A tryptophan, set in a helix near a phenylalanine and an aspartate, is the most distinctive residue of the site considered here. The target is a peptidase A2 domain-containing protein from the Microgenomates group, possibly just one domain of it, and the binder is a 70-residue miniprotein.

Target: MKLPYYLAPGQPRSAGIPFVKVIYKNKTKKTTPVLTLVDSGAQVSYAPLDFALWLGIKVDHKHPLDLRGFNNVVTTCYPGLTTLEIDGRDIEIPVYYGGAANLQCILGQDPFFDLVKITFERYNNLFSIDWLIKSTKIN

Starting binder: SVSASDYQAAALLLNLQAALADRARNDGPDDDDVDFFKFLKRMLKRLAKSSDVSPEVREMMREFFRAIDQ

Predicted structure:
């Protein structure tokens, strides 16, 4: 899939951000599409803890990970297996959930970047996400 | 420059606008789908009370809340 870099209203072209729409799911609950940052500098995928609580996802407190946000605040986060729908395809990966210091959802390196080829064409205001395996659309 | 709170608020506003469009298409959705929109609205209201948000972004938040109350 090819995606434009997003600009917040009134921001210059230089502030474009590689957002992708993600639906977060657990059993019978699903979010609306949530703009999620594709971040090659992030070790893992992240969402605010309130998302896990709303979805009813159980987080694994035995495997904490400290994540540093934009404001240099460290937040202890815990993984929860989460179904993500991206471009009509469901994947199940660990998402790390932590306190409300950061409201931005993030797709990071492990394991999401192992499932896709991502091409950033910043100069062209585009990026692409291509799945590395043949997709069967369902669950 | 854009602060972390400004960046997060702009992204959340885009998510809420997309969710509002989905709600208009799904007249009579499950209470859970409606509850997530209300959940995002509460998150935005909490962020709007933060002193870290610039005046420009705070005005964007006010315009959003004004539009949905019409």
């Amino acid at each position: 899939m090819k995606l434009p870099y997003y600009l917040a209203p009134g921001q210059p072209r230089s502030a474009g951000i590689p957002f992708v729409k993600v639906i977060y799911k657990n059993k019978t609950k699903k979010t609306t599409p949530v703009l999620t940052l594709v971040d090659s500098g992030a070790q893992v995928s992240y969402a605010p803890l309130d998302f896990a609580l709303w979805l009813g996802i159980k987080v694994d407190h035995k495997h904490p990970l400290d994540l540093r946000g934009f404001n240099n605040v460290v937040t202890t986060c815990y993984p929860g297996l989460t179904t993500l729908e991206i471009d009509g395809r469901d994947i199940e990966i660990p998402v790390y959930y932590g306190g409300a210091a950061n409201l931005q959802c993030i797709l990071g390196q492990d394991p999401f970047f192992d499932l896709v080829k991502i091409t950033f064409e910043r100069y062209n205001n585009l990026f692409s996400i291509d799945w590395l395996i043949k997709s069967t659309k369902i669950n | 420059s854009v602060s972390a709170s400004d960046y997060q608020a702009a992204a959340l506003l885009l998510n809420l606008q997309a969710a509002l469009a989905d709600r208009a298409r799904n007249d009579g959705p499950d209470d859970d789908d409606v509850d997530f929109f209300k959940f995002l609205k509460r998150m935005l209201k909490r962020l709007a009370k933060s002193s870290d948000v610039s005046p420009e972004v705070r005005e964007m938040m006010r315009e959003f809340f004004r539009a949905i109350d019409q």

All structures and binding changes here are computed, and none is confirmed by measurement. Mutations always belong to the binder, and each mutant is built on and compared with the baseline, the best design so far.

Are p.Gln8Leu, p.Leu40Asp and p.Leu47Ala likely to make the binder stickier?

Prediction: No, likely less sticky, so the starting design stays. Neither version has a reliably modelled position on the target, leaving no contacts to explain the difference.

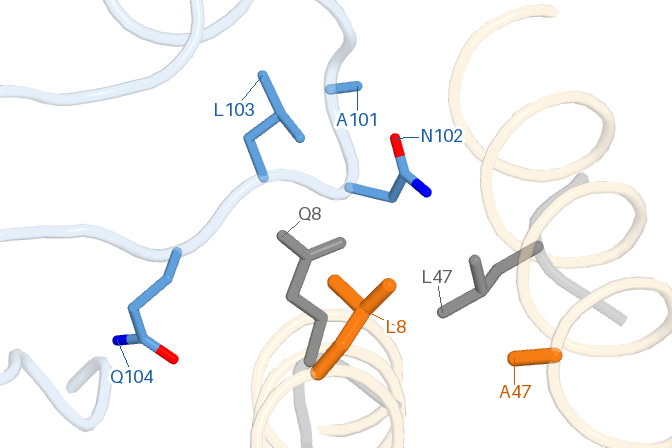
Binder p.Gln8Leu and p.Leu47Ala with target Ala101 to Gln104; in close-ups, old side chains are gray, new ones orange and target residues blue. Dashes in these pictures mark polar contacts in a single prediction; a bond that most other predictions lack is treated as absent in the text.

Do p.Val2Ile, p.Ala11Leu and p.Asp22Glu give a better binder?

Prediction: Yes, a far better one, which becomes the baseline. A defined complex appears, with the first helix placing Leu11 against target Phe19 and Gln104, and Glu22 against target Thr32 and Pro33. Ile2, in a loop, makes no lasting contact. The longer helix side chains may supply missing reach, though no single mutation can be credited.

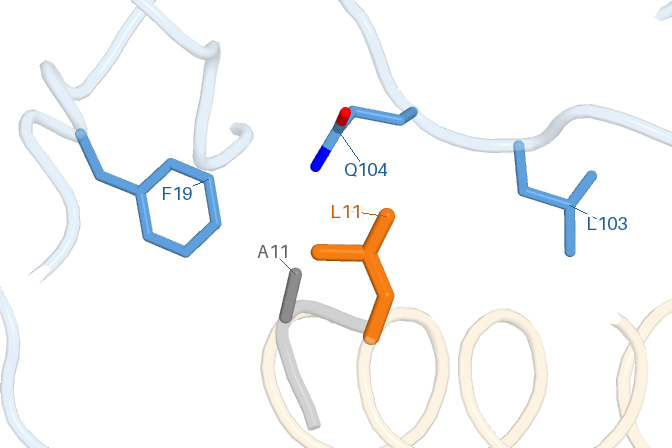
Binder p.Ala11Leu with target Phe19, Leu103 and Gln104.

After p.Gln8Phe and p.Ala18Ile, does binding go down?

Prediction: No, it goes up, and both are kept. Ala18 only grazes target Pro33, whereas Ile18 nestles against target Lys21, Pro33 and Leu35, plausibly filling a largely nonpolar gap. Phe8 gives up glutamine's hydrogen bond to the target Leu103 backbone and rests on target Asn102 and Gln104.

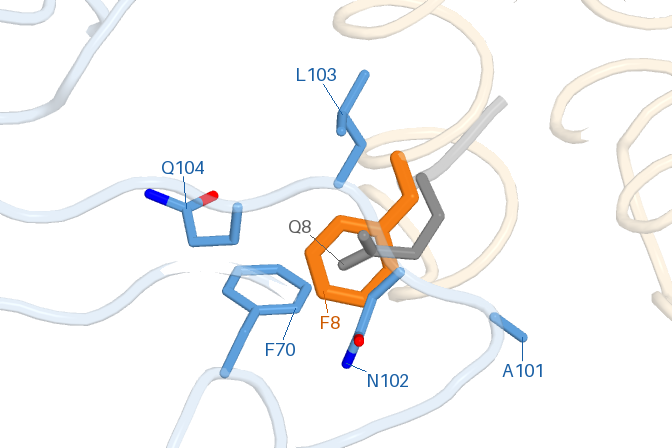
Binder p.Gln8Phe with target Phe70 and Ala101 to Gln104.

How does the p.Ala19Gln, p.Asp32Glu mutant compare with the baseline in affinity?

Prediction: It falls far short and no longer docks convincingly. In the baseline, Ala19 sits against target Thr32, and Asp32, on the second helix, hydrogen-bonds to the target Lys30 backbone. Either lengthened side chain could upset this close fit.

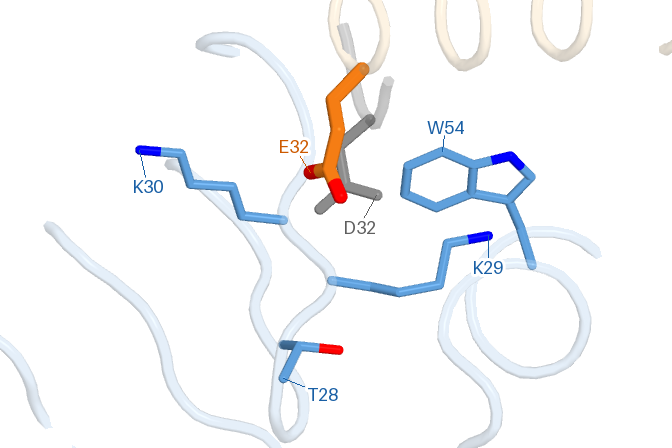
Binder p.Asp32Glu with target Thr28, Lys29, Lys30 and Trp54.

True or false: p.Ala19Ser with p.Phe36Leu changes binding very little.

Prediction: False; binding deteriorates sharply, with no dependable complex. Binder Phe36 spans target Thr31, Thr32, Val34, Phe51 and Trp54, a pocket that leucine probably cannot fill. Serine's polarity at position 19 may also contribute.

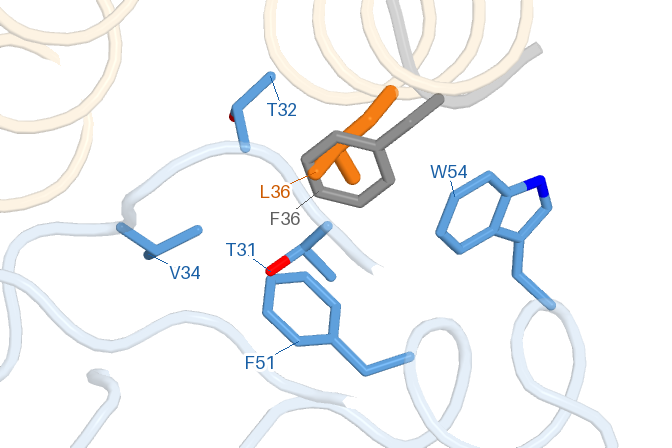
Binder p.Phe36Leu with target Thr31, Thr32, Val34, Phe51 and Trp54.

Are p.Ala19Leu and p.Arg46Val likely to make the binder stickier?

Prediction: No, likely much less sticky, and its placement becomes uncertain. Valine cannot reproduce the salt bridge from binder Arg46 to target Asp50, and leucine may not fit where alanine meets target Thr32.

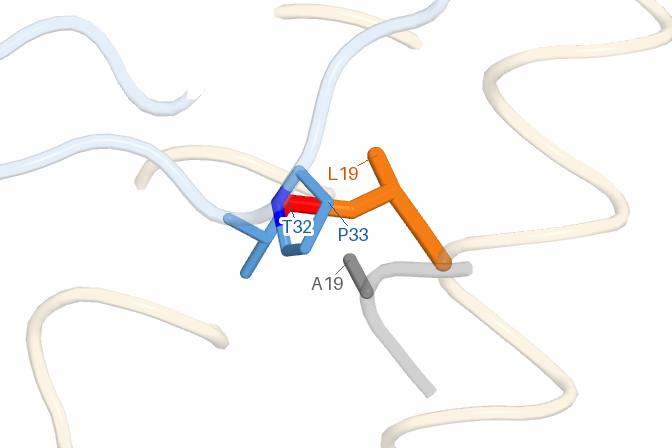
Binder p.Ala19Leu with target Thr32 and Pro33.

Is the p.Ala4Arg, p.Phe8Leu version a better binder?

Prediction: No, they are on par, so the baseline stands. Arg4 loses alanine's contact with target Phe70 and only brushes target Asn102, while Leu8 skims target Asn102 to Gln104 where phenylalanine sits more firmly. These particular contacts seem dispensable.

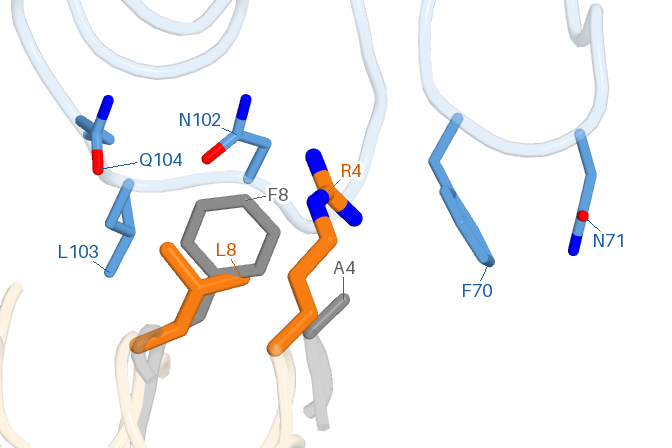
Binder p.Phe8Leu and p.Ala4Arg with target Phe70, Asn71, Asn102, Leu103 and Gln104.

Does binding drop after p.Asn15Lys and p.Ala19Ile?

Prediction: Yes, steeply, leaving no trustworthy docking. Binder Asn15 lies on target Val34 and hydrogen-bonds to the target Leu35 backbone, a geometry that long, charged lysine is unlikely to match. Ala19 has now been replaced four ways with large losses, suggesting that alanine suits target Thr32, but a second mutation clouds every case.

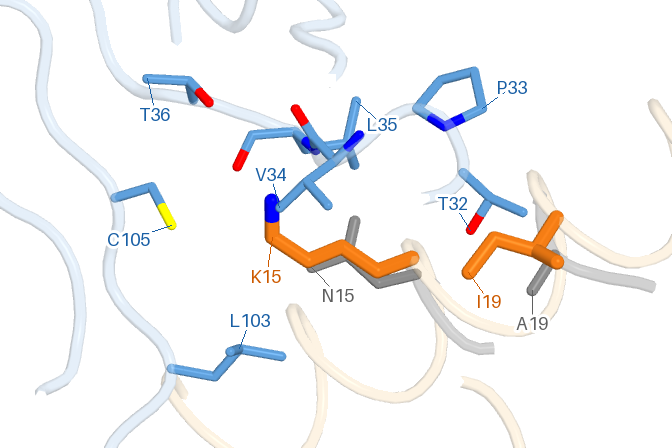
Binder p.Asn15Lys and p.Ala19Ile, laid onto the baseline's pose, with target Thr32 to Thr36, Leu103 and Cys105.

Where does the p.Phe8Pro, p.Glu22Ile mutant stand in affinity?

Prediction: It falls short of the baseline. Ile22 keeps glutamate's contacts with target Thr32 and Pro33, but Pro8 loses hold of target Asn102 and Gln104, and binder Ala4 leaves target Phe70. Proline lacks a backbone NH and may distort the first helix.

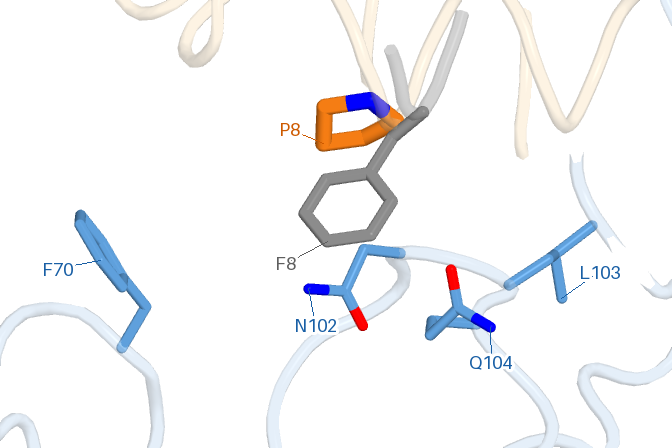
Binder p.Phe8Pro with target Phe70, Asn102, Leu103 and Gln104.

True or false: p.Phe8Ile with p.Phe39Met changes binding very little.

Prediction: True, and neither is kept. Met39 covers target Asp50, Phe51 and Trp54 just as phenylalanine does, so a flexible nonpolar chain can apparently replace the ring. Ile8 shifts to target Leu103, and binder Asp32 loses its bond to target Lys30 without evident cost.

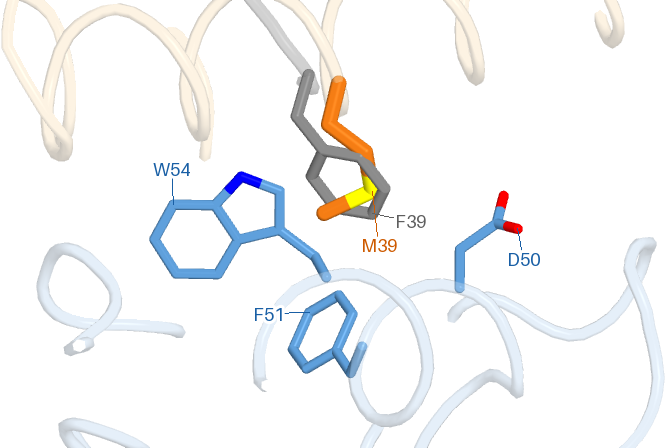
Binder p.Phe39Met with target Asp50, Phe51 and Trp54.

Should p.Asn15Leu and p.Asp35Phe make the binder stickier?

Prediction: No, likely far less sticky, with no settled binding position. Leucine cannot make the side-chain hydrogen bond from binder Asn15 to the target Leu35 backbone. Phenylalanine forfeits binder Asp35's salt bridge with target Lys29 and hydrogen bond to target Trp54. Added nonpolar surface seems a poor substitute for these polar links.

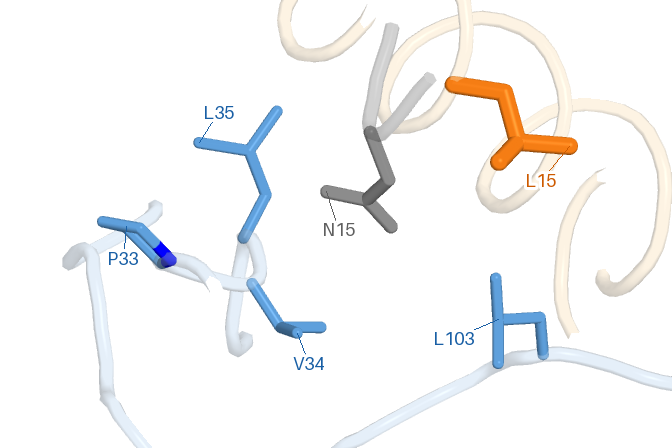
Binder p.Asn15Leu, laid onto the baseline's pose, with target Pro33, Val34, Leu35 and Leu103.

Do p.Phe8Asn and p.Glu56Ala make a better binder?

Prediction: Yes, and this mutant becomes the baseline. Where phenylalanine leans on target Asn102 and Gln104, Asn8 hydrogen-bonds to the backbone of target Ala101 and Leu103. Its short amide seems well matched to this loop. Position 56, on the third helix, has no stable target contact either way, though an indirect contribution is possible.

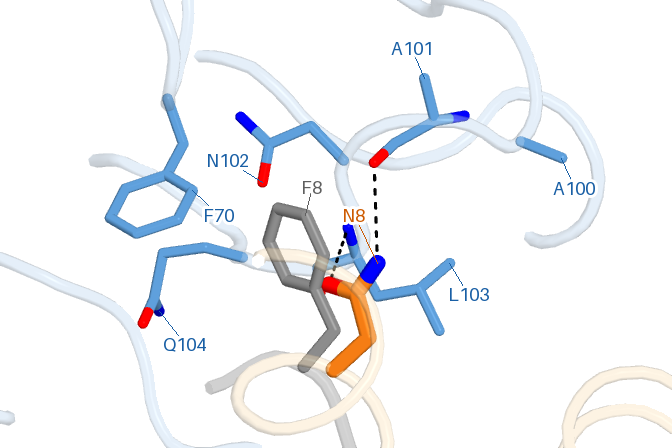
Binder p.Phe8Asn with target Phe70 and Ala100 to Gln104.

With p.Asp27Gly and p.Asp35Glu, does binding go down?

Prediction: No, it stays level, and the baseline is unchanged. Loop position 27 has no persistent target contact before or after. Glu35 touches target Trp54 more lightly than aspartate, while a new salt bridge from binder Asp30 to target Lys30 may compensate.

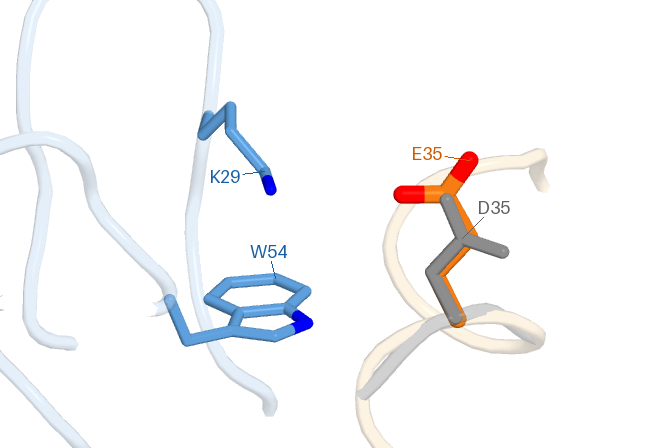
Binder p.Asp35Glu with target Lys29 and Trp54.

How do p.Asn8Phe, p.Leu14Met and p.Glu59Gln affect affinity?

Prediction: The mutant closely matches the baseline and is set aside. Phe8 loses both backbone hydrogen bonds, Met14 keeps target Leu35 while trading target Tyr6 for Ala8, and position 59 stays off the interface. New contacts, including binder Tyr7 on target Ile17 and binder Met43 on target Phe51, may offset the lost bonds.

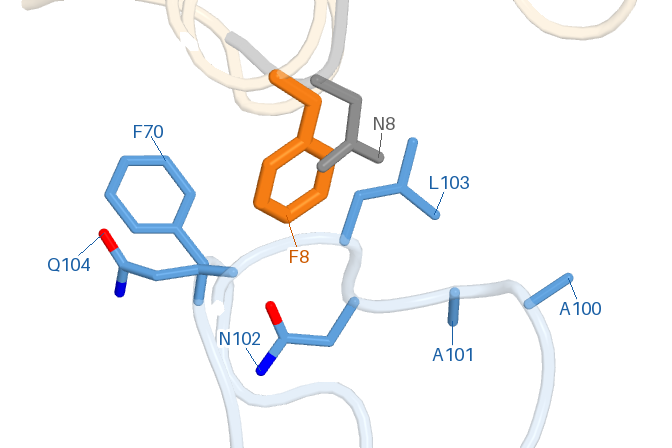
Binder p.Asn8Phe with target Phe70 and Ala100 to Gln104.

True or false: p.Phe39Leu with p.Met43Lys changes binding very little.

Prediction: False; binding deteriorates. Lys43 keeps methionine's contact with target Leu103, adding a salt bridge to target Asp50 and a hydrogen bond to the target Asn102 backbone. However, Leu39 no longer reaches target Phe51, and binder Asn8 loses its grip on the loop. Those losses seem to outweigh the gains.

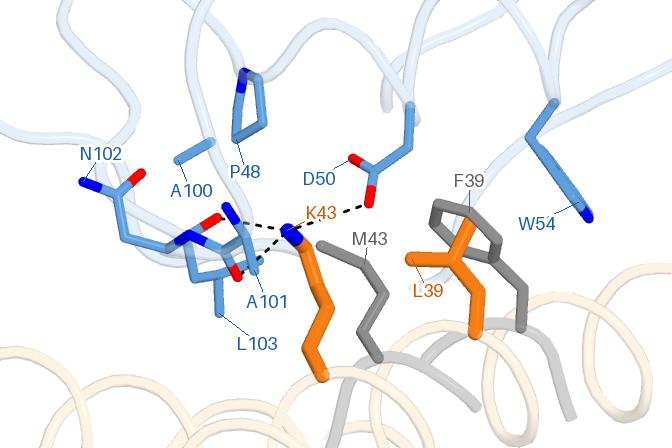
Binder p.Met43Lys and p.Phe39Leu with target Pro48, Asp50, Trp54 and Ala100 to Leu103.

Are p.Asn8Phe and p.Asp35Glu likely to make the binder stickier?

Prediction: No, likely less sticky. Glu35 still rests on target Trp54, while Phe8 exchanges two backbone hydrogen bonds for contact with target Phe70, Asn102 and Gln104. Each mutation appears in an earlier neutral mutant, so the lost bonds probably matter when too little else compensates.

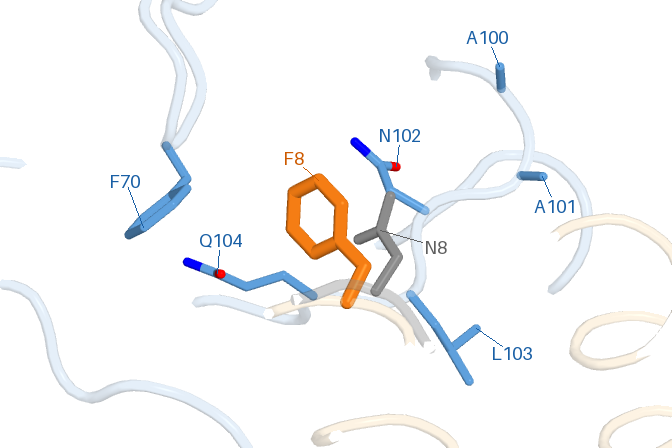
Binder p.Asn8Phe with target Phe70 and Ala100 to Gln104.

Is the p.Ala4Gln, p.Leu12Phe, p.Asp33Glu version a better binder?

Prediction: No, a much poorer one. Gln4 trades target Phe70 for a hydrogen bond to target Asn71, and position 33 stays on target Thr32. Phe12 extends from target Leu103 onto Asn102, and binder Asn8 loses all its contacts, perhaps crowded out by the ring one helical turn away.

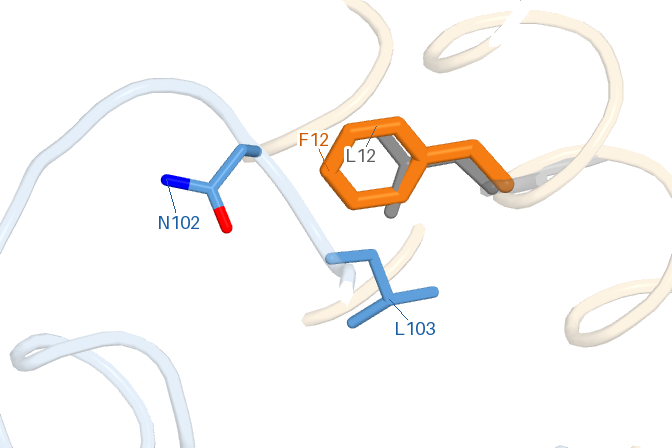
Binder p.Leu12Phe with target Asn102 and Leu103.

After p.Leu14Asn and p.Phe39Gln, does binding go down?

Prediction: Yes, greatly. Asn14 gains a hydrogen bond to target Tyr6 but leaves target Leu35, while Gln39 keeps target Trp54 and loses Asp50 and Phe51. Binder Tyr7 also loses its hydrogen bond to target Gln104. Polar amides appear to cover these greasy patches poorly.

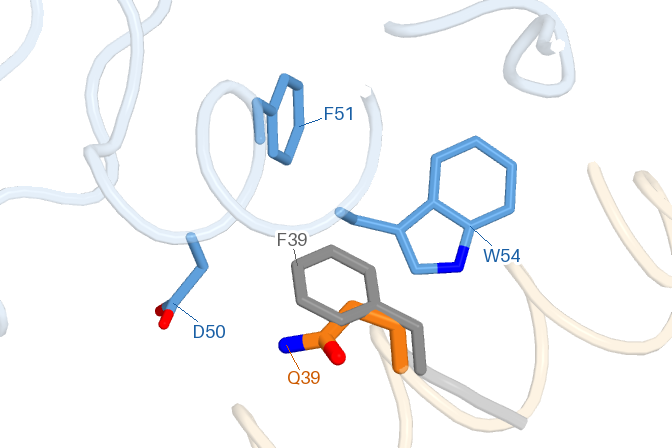
Binder p.Phe39Gln with target Asp50, Phe51 and Trp54.

Which design is best overall?

Prediction: The one carrying p.Val2Ile, p.Gln8Asn, p.Ala11Leu, p.Ala18Ile, p.Asp22Glu and p.Glu56Ala, which far outperforms the start and has a confidently modelled interface.

Final binder: SISASDYNAALLLLNLQIALAERARNDGPDDDDVDFFKFLKRMLKRLAKSSDVSPAVREMMREFFRAIDQ

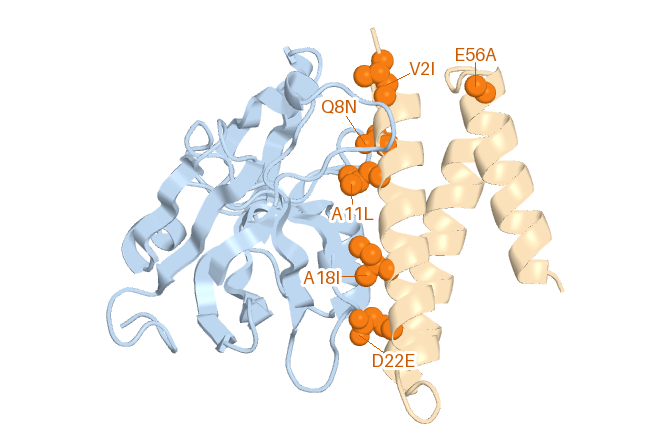
The final complex, with the target pale blue, the binder pale orange and side chains differing from the start as orange spheres.

What does this target want from a binder?

The predictions favor nonpolar cover from two helices, secured by short polar side chains, although mutations tested in groups leave individual roles uncertain. On the binder's first helix, they favor Leu11 by target Gln104, Leu12 on target Leu103, leucine or methionine at 14 and Ile18 around target Leu35, and Ala19 and Glu22 on target Thr32. Binder Asn8 and Asn15 supply hydrogen bonds to the target backbone. On the second helix, they favor Phe36 and either phenylalanine or methionine at 39 against target Phe51 and Trp54, with acidic residues at 32 and 35 and Arg46 paired with target Asp50.

They weigh against replacing binder Asn15, Ala19 or Phe36, and against proline at 8, a bulky ring at 12, polar amides at 14 and 39, and new contacts gained at the expense of Asn8's backbone bonds.